Designing a nanobody against an autophagy-related protein

The target is an autophagy-related protein from Pentapetalae: MAKSSFKLEHPLERRQAEAARIREKYPDRIPVIVEKAERSDIPDIDKKKYLVPADLTVGQFVYVVRKRIKLSAEKAIFIFVKNILPPTAAMMSAIYEENKDEDGFLYMTYSGENTFGLL

The starting nanobody, numbered sequentially rather than by an antibody scheme: QVQLQESGGGLVQPGGSLRLSCAASGFAFDWVDMSWVRQAPGEGREWVSRINNDGDATYYADSVKGRFTIARDNVKNTLYLLMDSLKSDDTAVYYCARESLLSSSGGEYDYWGQGTQVTVSS

The two are predicted to dock like this:
Amino acid sequence: MAKSSFKLEHPLERRQAEAARIREKYPDRIPVIVEKAERSDIPDIDKKKYLVPADLTVGQFVYVVRKRIKLSAEKAIFIFVKNILPPTAAMMSAIYEENKDEDGFLYMTYSGENTFGLL
Amino acid sequence: QVQLQESGGGLVQPGGSLRLSCAASGFAFDWVDMSWVRQAPGEGREWVSRINNDGDATYYADSVKGRFTIARDNVKNTLYLLMDSLKSDDTAVYYCARESLLSSSGGEYDYWGQGTQVTVSS
Repeated sequence: MAKSSFKLEHPLERRQAEAARIREKYPDRIPVIVEKAERSDIPDIDKKKYLVPADLTVGQFVYVVRKRIKLSAEKAIFIFVKNILPPTAAMMSAIYEENKDEDGFLYMTYSGENTFGLL
Repeated sequence: QVQLQESGGGLVQPGGSLRLSCAASGFAFDWVDMSWVRQAPGEGREWVSRINNDGDATYYADSVKGRFTIARDNVKNTLYLLMDSLKSDDTAVYYCARESLLSSSGGEYDYWGQGTQVTVSS
């Protein structure tokens, strides 16, 4: 199983402390970690940590990620939470409450393929 | 309350160097991209440089490439601009700016500092 590089680089206690601090100080924001799927050929992203408005939709956030990696208009991007594509109309706050990690972050993985983690 | 306070400007001769600082408070500094933007007398604002939240991706306007270096210290919540080989064309007020989340390619800022004057004159 692929492991989050953010989780490998940062001990659980530090991740929990950071998420708790951010959530306490900015309760209308969602702390999100975005990482590339291990075997996808899509371009790398130059920013992993995102503090997003709670009322931002999943579709709007996919657009943010798409622009950040400068993906050409004809190429597809898929963003997964726990190996499932979330509904694009869902609010990030709803996705967060259902899917937040034990450390308090929401982890999202992007790929150029709609077959998460199979390669 | 978001606060951005620039410092380090001044009068310098052509070919000289300056280091600008921007003290940040009231927001999660290490979660956002930051930029330097300058405004020459009678001109519009011109983007100078951008740095990502971790400090490992930096971008420069062509007019300053090779002469300016952007950096950040996420422990001290401070943004820097090291300016070398200064020219008269670099005379401007330099602003520290916070990038918005929805910025498509940079240049979309949701908060600005007060600015610090840089004057390059012989």

All structures and binding effects here are computed, not measured, and may be mistaken.

Mutant 1. Q: Are N52V and N53D together predicted to be a gain-of-affinity change? A: Yes, predicted affinity improves. In the binder's CDR2, Asn52 hydrogen-bonds to the backbone of target Asp46, whereas Val52 rests against that residue. Asn53 only grazes target Lys47 and Lys49, but Asp53 forms a salt bridge with Lys47. Binder Asp30 also moves its salt bridge from target Lys49 to Arg21. An acid plausibly suits this lysine-rich patch, though neither edit is tested alone. This mutant becomes the template, the best design so far, on which further edits are made.

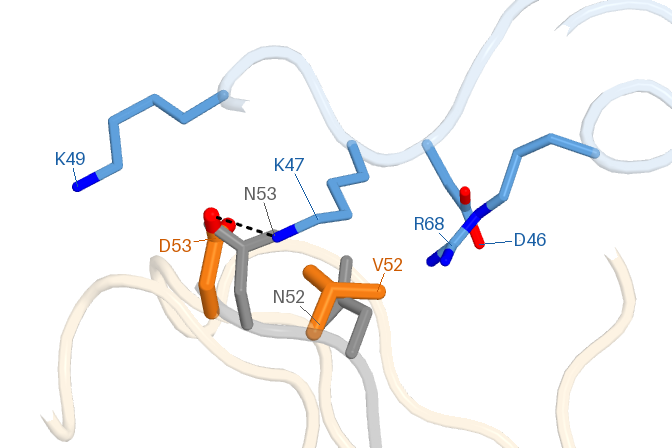
N52V and N53D near target Asp46, Lys47 and Lys49, with old side chains gray, new ones orange and target residues blue. Here and below, any dashes link polar atoms that lie close in one sampled model; some don't hold up in repeat predictions, and the text doesn't count them.

Mutant 2. Q: Is the W31E, V52N variant expected to bind the target worse? A: Yes, far worse in the prediction. The template's Trp31, in CDR1, hydrogen-bonds to target Glu18 and nestles among Ile22, Pro31, Lys49, Tyr50, Leu51 and Phe105. Glutamate probably suits this largely hydrophobic pocket poorly, while V52N undoes an earlier edit. The mutant cannot be placed reliably, so its contacts are unknown.

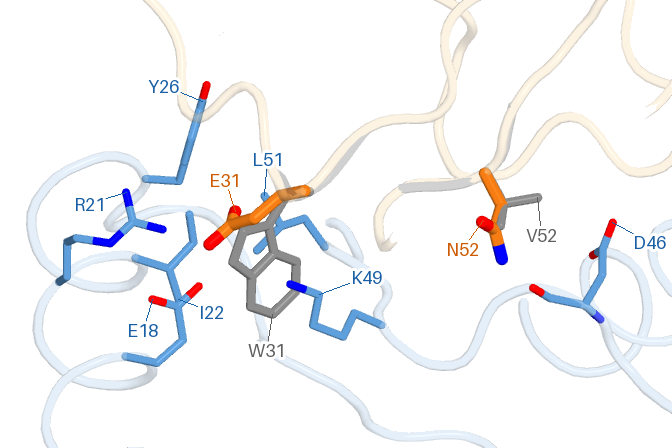
W31E and V52N laid onto the template's pose, near target Glu18, Ile22 and Asp46.

Mutant 3. Q: True or false: D53E with L102F would cost the binder some of its predicted binding. A: False; predicted binding stays about the same. Binder Glu53 trades the salt bridge with target Lys47 for packing and for hydrogen bonds to the Lys48 and Lys49 backbone, while binder Asp54 and Asp56 pair with target Lys48. In CDR3, Phe102 keeps leucine's contact with target Val64 and adds Leu56 and a backbone hydrogen bond to Lys67. Gains and losses may cancel, and neither edit is kept.

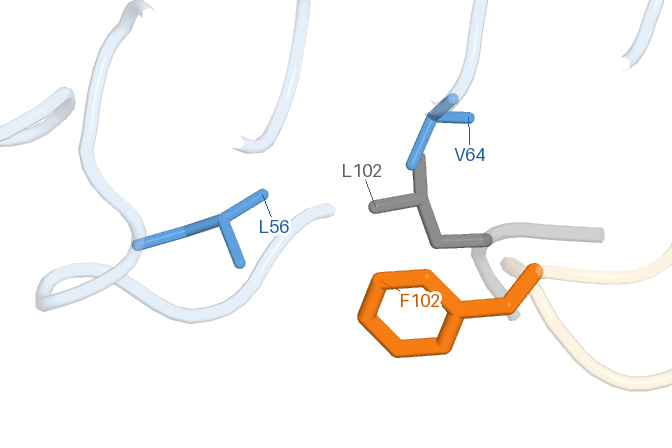
L102F near target Leu56 and Val64, with the old binder laid onto the new pose.

Mutant 4. Q: Do A28T and W31E disrupt the binder's modelled association with the target? A: Yes, modelled association is severely disrupted. In the template, the backbone of Ala28 hydrogen-bonds to target Tyr26, and Trp31 fills its pocket. No trustworthy pose emerges for the mutant. W31E has now fared badly with two different partners, making it the likelier cause.

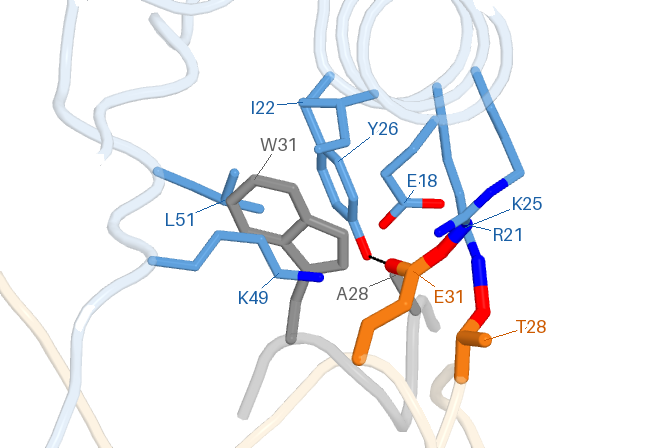
A28T and W31E near target Glu18, Ile22, Tyr26 and Leu51.

Mutant 5. Q: Is F27L with W31F a predicted gain in affinity? A: No, it greatly reduces predicted affinity. Binder position 27 only skims the target with either side chain. Phe31 touches the same pocket residues as tryptophan but lacks the ring NH that bonds to target Glu18. That lost bond and the smaller ring may explain the drop, although F27L could also alter the loop's shape.

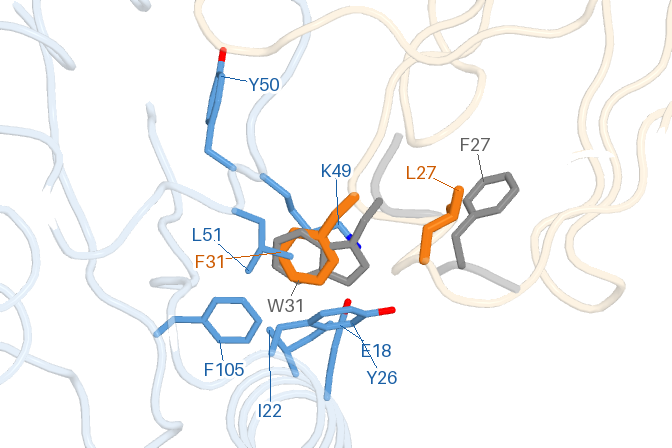
F27L and W31F near target Glu18, Tyr26, Leu51 and Phe105.

Mutant 6. Q: Is the W31F, V52D variant predicted to bind worse? A: Yes, much worse, with no dependable pose. Binder position 31 again loses its hydrogen-bond donor for target Glu18. Binder Val52 lies against target Asp46 in the template, so an aspartate there may add charge repulsion.

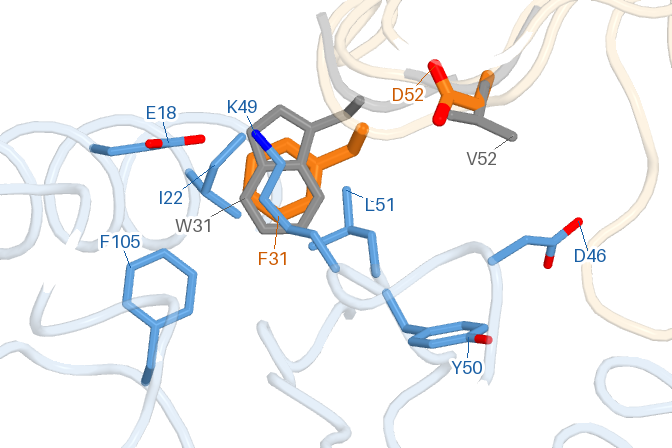
W31F and V52D near target Glu18, Asp46 and Phe105.

Mutant 7. Q: True or false: F27Y with S104T would cost the binder some computed binding. A: False; it gains computed binding. Binder Tyr27, like phenylalanine, only brushes target Lys25 and Tyr26. In CDR3, Ser104 touches target Val64, while Thr104 reaches Lys67 too, and binder Leu101 picks up target Arg29. Threonine's extra methyl group may improve packing, but the credit belongs to the pair. Both edits enter the template.

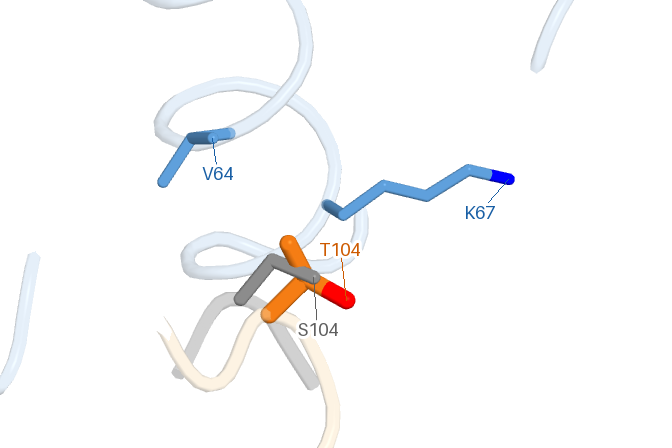
S104T beside target Val64 and Lys67.

Mutant 8. Q: Are A28T and T104S expected to disrupt association with the target? A: Yes, predicted association weakens. Binder Thr28 lies against target Ile22, Lys25 and Tyr26 but lacks the backbone hydrogen bond that Ala28 makes to Tyr26. Binder Ser104 keeps target Val64 and lets go of Lys67. Either loss could outweigh the added packing.

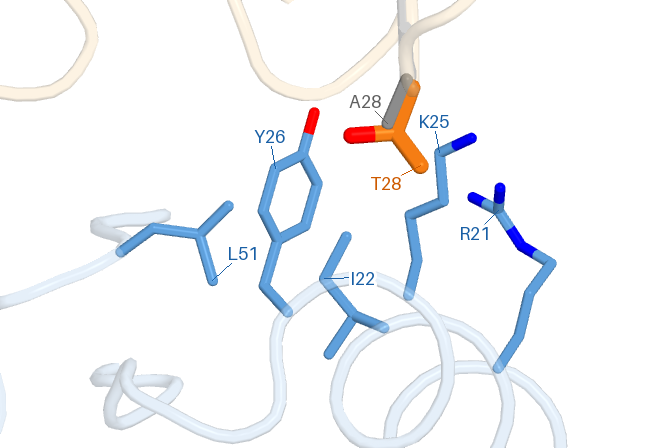
A28T beside target Ile22, Lys25 and Tyr26.

Mutant 9. Q: Do G26A and D33Y make a gain-of-affinity pair in the prediction? A: No, predicted affinity falls sharply. The template's Gly26 hardly meets target Lys25, but its Asp33, also in CDR1, forms salt bridges with target Lys47 and Arg68. Replacing that charge with a bulky neutral ring is the more likely problem, though the mutant's placement is too uncertain to show it.

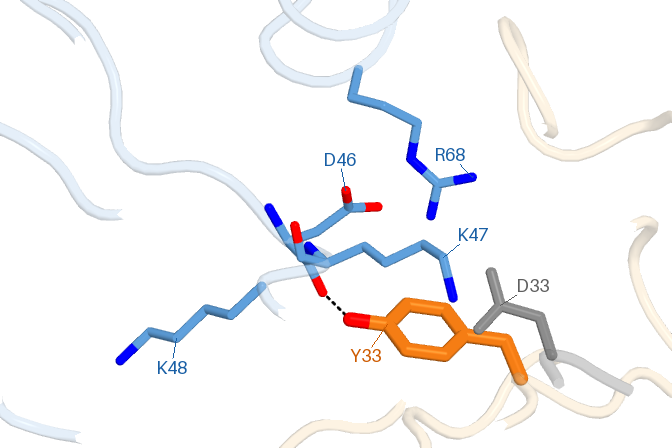
D33Y near target Lys47 and Arg68.

Mutant 10. Q: Is the G26R, D30E variant expected to bind the target worse? A: Yes, it is predicted to bind worse. Binder Arg26 finds no lasting partner. Glu30 behaves like Asp30, pairing with target Arg21 while sitting near the like-charged Glu18. The losses appear nearby: binder Ala28 gives up its bond to target Tyr26, and binder Asp33 its bridge to target Lys47. This suggests a shift in CDR1, which a new contact between binder Leu101 and target Leu51 does not offset.

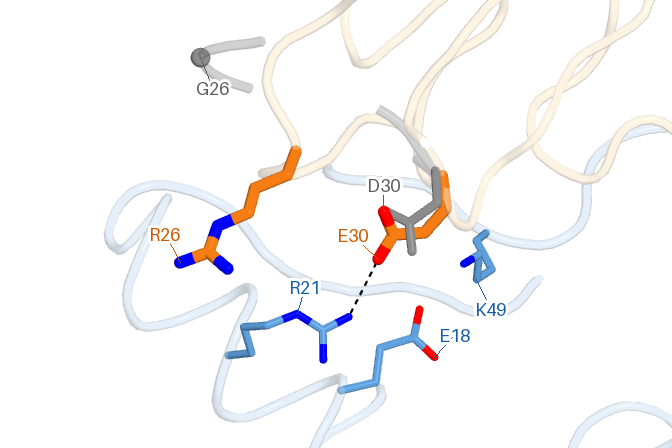
G26R and D30E, with target Glu18, Arg21 and Lys49.

Mutant 11. Q: True or false: L101Q with T104Y would cost the binder some modelled binding. A: True, some modelled binding is lost. Binder Gln101 leaves target Arg29 to touch Lys47 and hydrogen-bond to the Leu51 backbone. Binder Tyr104 meets target Tyr63 instead of Val64 and Lys67. The binder also loses Asp33's bridge to target Lys47 and Ser103's backbone bond to target Arg68, so the rearranged CDR3 seems to give up more than it gains.

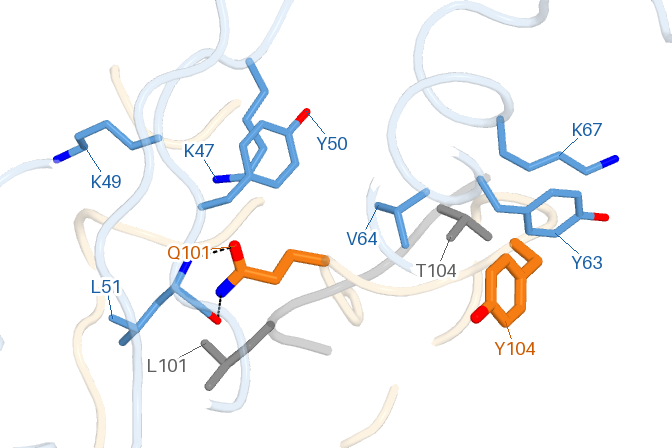
L101Q and T104Y near target Lys47, Leu51, Tyr63 and Val64.

Mutant 12. Q: Do D30Y and S100K disrupt the binder's predicted association? A: No, predicted association is promoted. Binder Tyr30 gives up aspartate's bridge to target Arg21, but removes a negative charge beside Glu18 and lays its ring against Glu18 and Lys49. Binder Asp53 gains a bridge to target Lys49, while Trp31 stops packing against target Glu18 but keeps the hydrogen bond. Binder position 100 has no stable target contact before or after, though an indirect effect is possible. Both edits join the template.

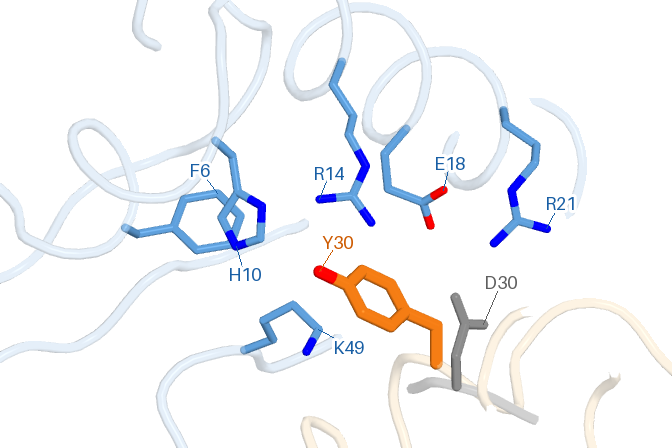
D30Y near target Glu18, Arg21 and Lys49.

Mutant 13. Q: Is Y30R with T104V a computed gain in affinity? A: No, it reduces computed affinity. Binder Arg30 replaces the ring's packing with a salt bridge to target Glu18, but sits near the positive Arg21. Either charge at this position thus meets a like-charged neighbour. Binder Val104 keeps target Tyr63 and Lys67 but loses Val64, so both edits may contribute.

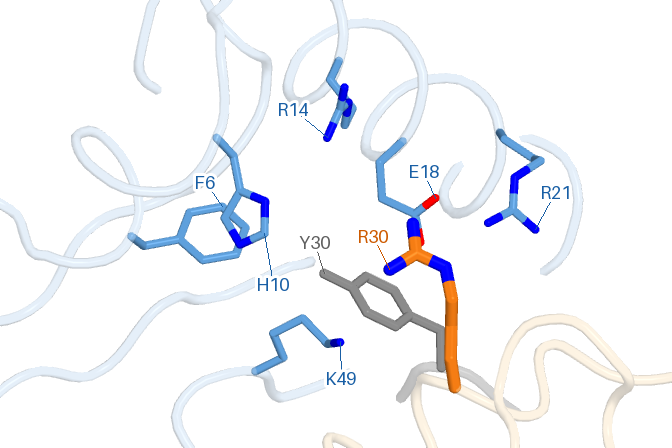
Y30R near target Glu18, Arg21 and Lys49.

Mutant 14. Q: Is the Y30A, Y59F variant predicted to bind worse? A: Yes, far worse. Binder Ala30 retains the backbone bond to target Lys49 but none of tyrosine's packing. In CDR2, Phe59 touches target Asp46 but lacks the hydroxyl that hydrogen-bonds to it. Binder Asp53 also loses its bridge to target Lys49, and binder Arg50 comes near the like-charged target Arg68. These costs probably add up.

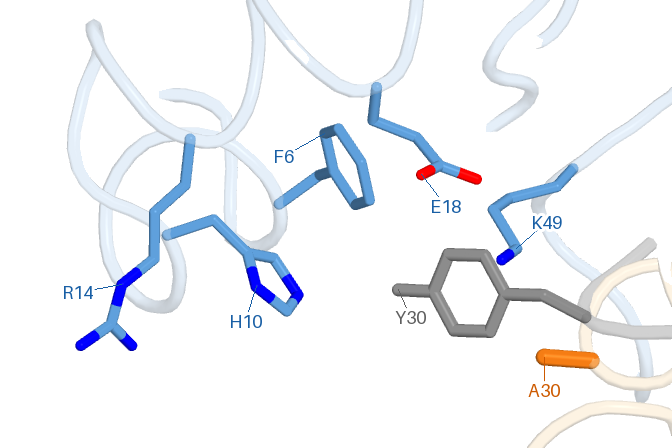
Y30A near target Glu18 and Lys49.

Mutant 15. Q: True or false: Y30D with T104S would cost the binder some expected binding. A: False; predicted binding is about unchanged. Binder Asp30 again pairs with target Arg21 near Glu18, while binder Asp53 loses its bridge to target Lys49. Binder Ser104 drops target Tyr63 but gains a backbone-to-backbone bond with Arg68. Since these two reversions are tolerated together, the retained F27Y and S100K may matter more than their sparse contacts can explain. The template stays as it is.

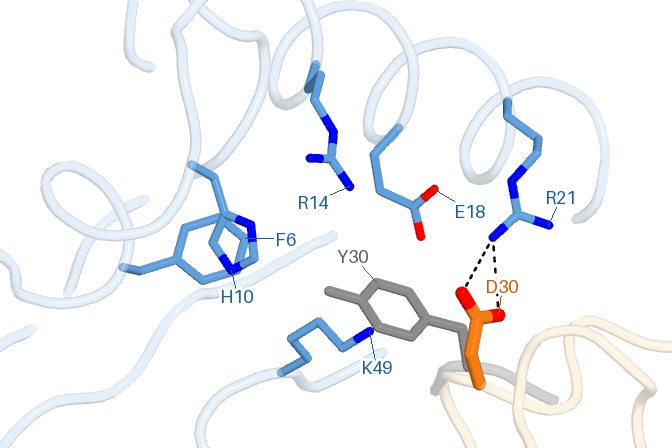
Y30D near target Glu18, Arg21 and Lys49.

Mutant 16. Q: Do W31I and L102Y disrupt modelled association with the target? A: Yes, severely, and the prediction settles on no reliable pose. Isoleucine has neither the broad ring nor the hydrogen-bond donor of binder Trp31. The template's Leu102 sits among the target's Tyr50, Val52, Phe61 and Val64, where a larger, more polar tyrosine might also fit poorly.

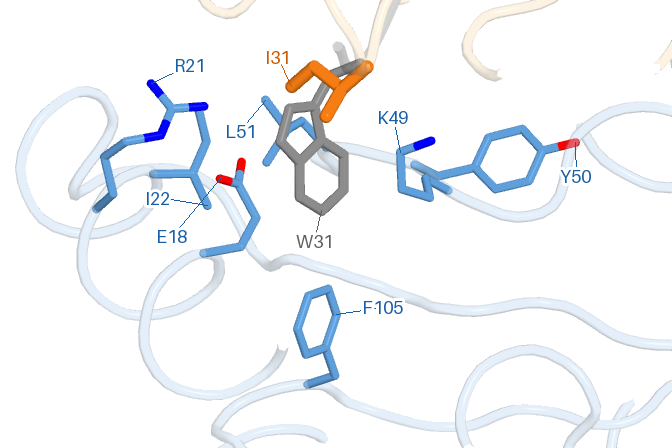
W31I laid onto the template's pose, near target Glu18, Ile22, Leu51 and Phe105.

Mutant 17. Q: Are Y30S and D53Y predicted to raise affinity? A: No, predicted affinity drops steeply. Binder Ser30 scarcely reaches target Glu18 and Lys49, where tyrosine packs. Binder Tyr53 lies along target Lys47, Lys48 and Lys49 but cannot replace aspartate's salt bridges. Binder Leu101 also parts from target Tyr26 and Arg29. Lost packing and lost charge pairing probably both count.

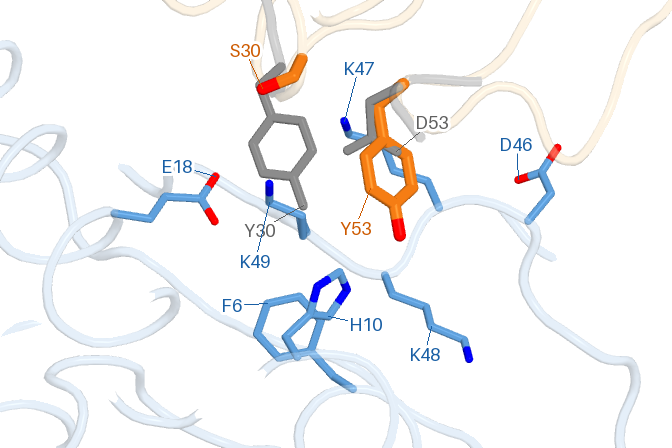
Y30S and D53Y near target Glu18, Lys47, Lys48 and Lys49.

Mutant 18. Q: Is the Y30W, D53W variant expected to bind the target worse? A: Yes, far worse in the prediction. Binder Trp53 removes the charge that pairs with target Lys47 and Lys49, and Trp30 may be too large for tyrosine's place beside target Glu18. Without a credible pose, both explanations remain guesses.

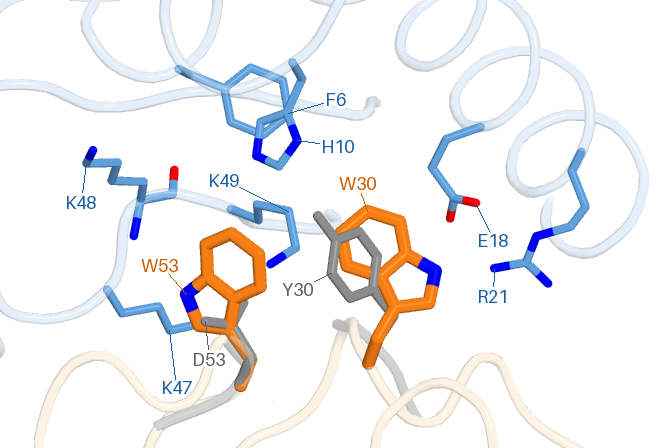
Y30W and D53W laid onto the template's pose, near target Glu18, Lys47 and Lys49.

The best design overall is mutant 12, which carries F27Y, D30Y, N52V, N53D, S100K and S104T. Its interface is confidently modelled, and it is predicted to bind far better than the starting nanobody.

Its sequence: QVQLQESGGGLVQPGGSLRLSCAASGYAFYWVDMSWVRQAPGEGREWVSRIVDDGDATYYADSVKGRFTIARDNVKNTLYLLMDSLKSDDTAVYYCAREKLLSTSGGEYDYWGQGTQVTVSS

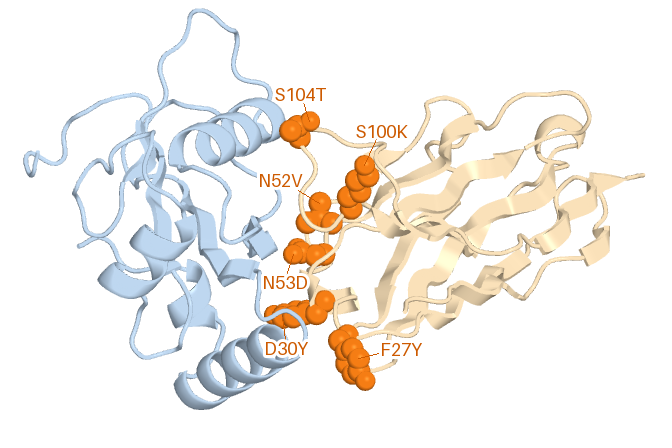
The whole final complex, with the target pale blue, the binder pale orange and side chains that differ from the start as orange spheres.

The predictions favor, most consistently, tryptophan at binder position 31, filling the target pocket around Ile22, Leu51 and Phe105 and bonding to Glu18. Every mutant that replaces it fares far worse, even with phenylalanine. They also favor acids at binder positions 33 and 53, facing target Arg68, Lys47 and Lys49, with binder Val52 and the Tyr59 hydroxyl meeting target Asp46. In CDR3, they favor Leu101, a hydrophobic leucine or phenylalanine at 102 against target Val64, and a small threonine or serine at 104. Binder position 30 accepts tyrosine or, alongside Ser104, aspartate. The binder's Tyr27, Ala28 and Lys100 are worth keeping, though contacts do not explain the role of Lys100.

Because all edits come in pairs, the cautions are inferences. The predictions disfavor replacing the binder's Trp31, swapping its acids at 33 or 53 for aromatic rings, or placing an acid at 52. They also lean against threonine at 28 and against very small, very bulky or positive side chains at 30.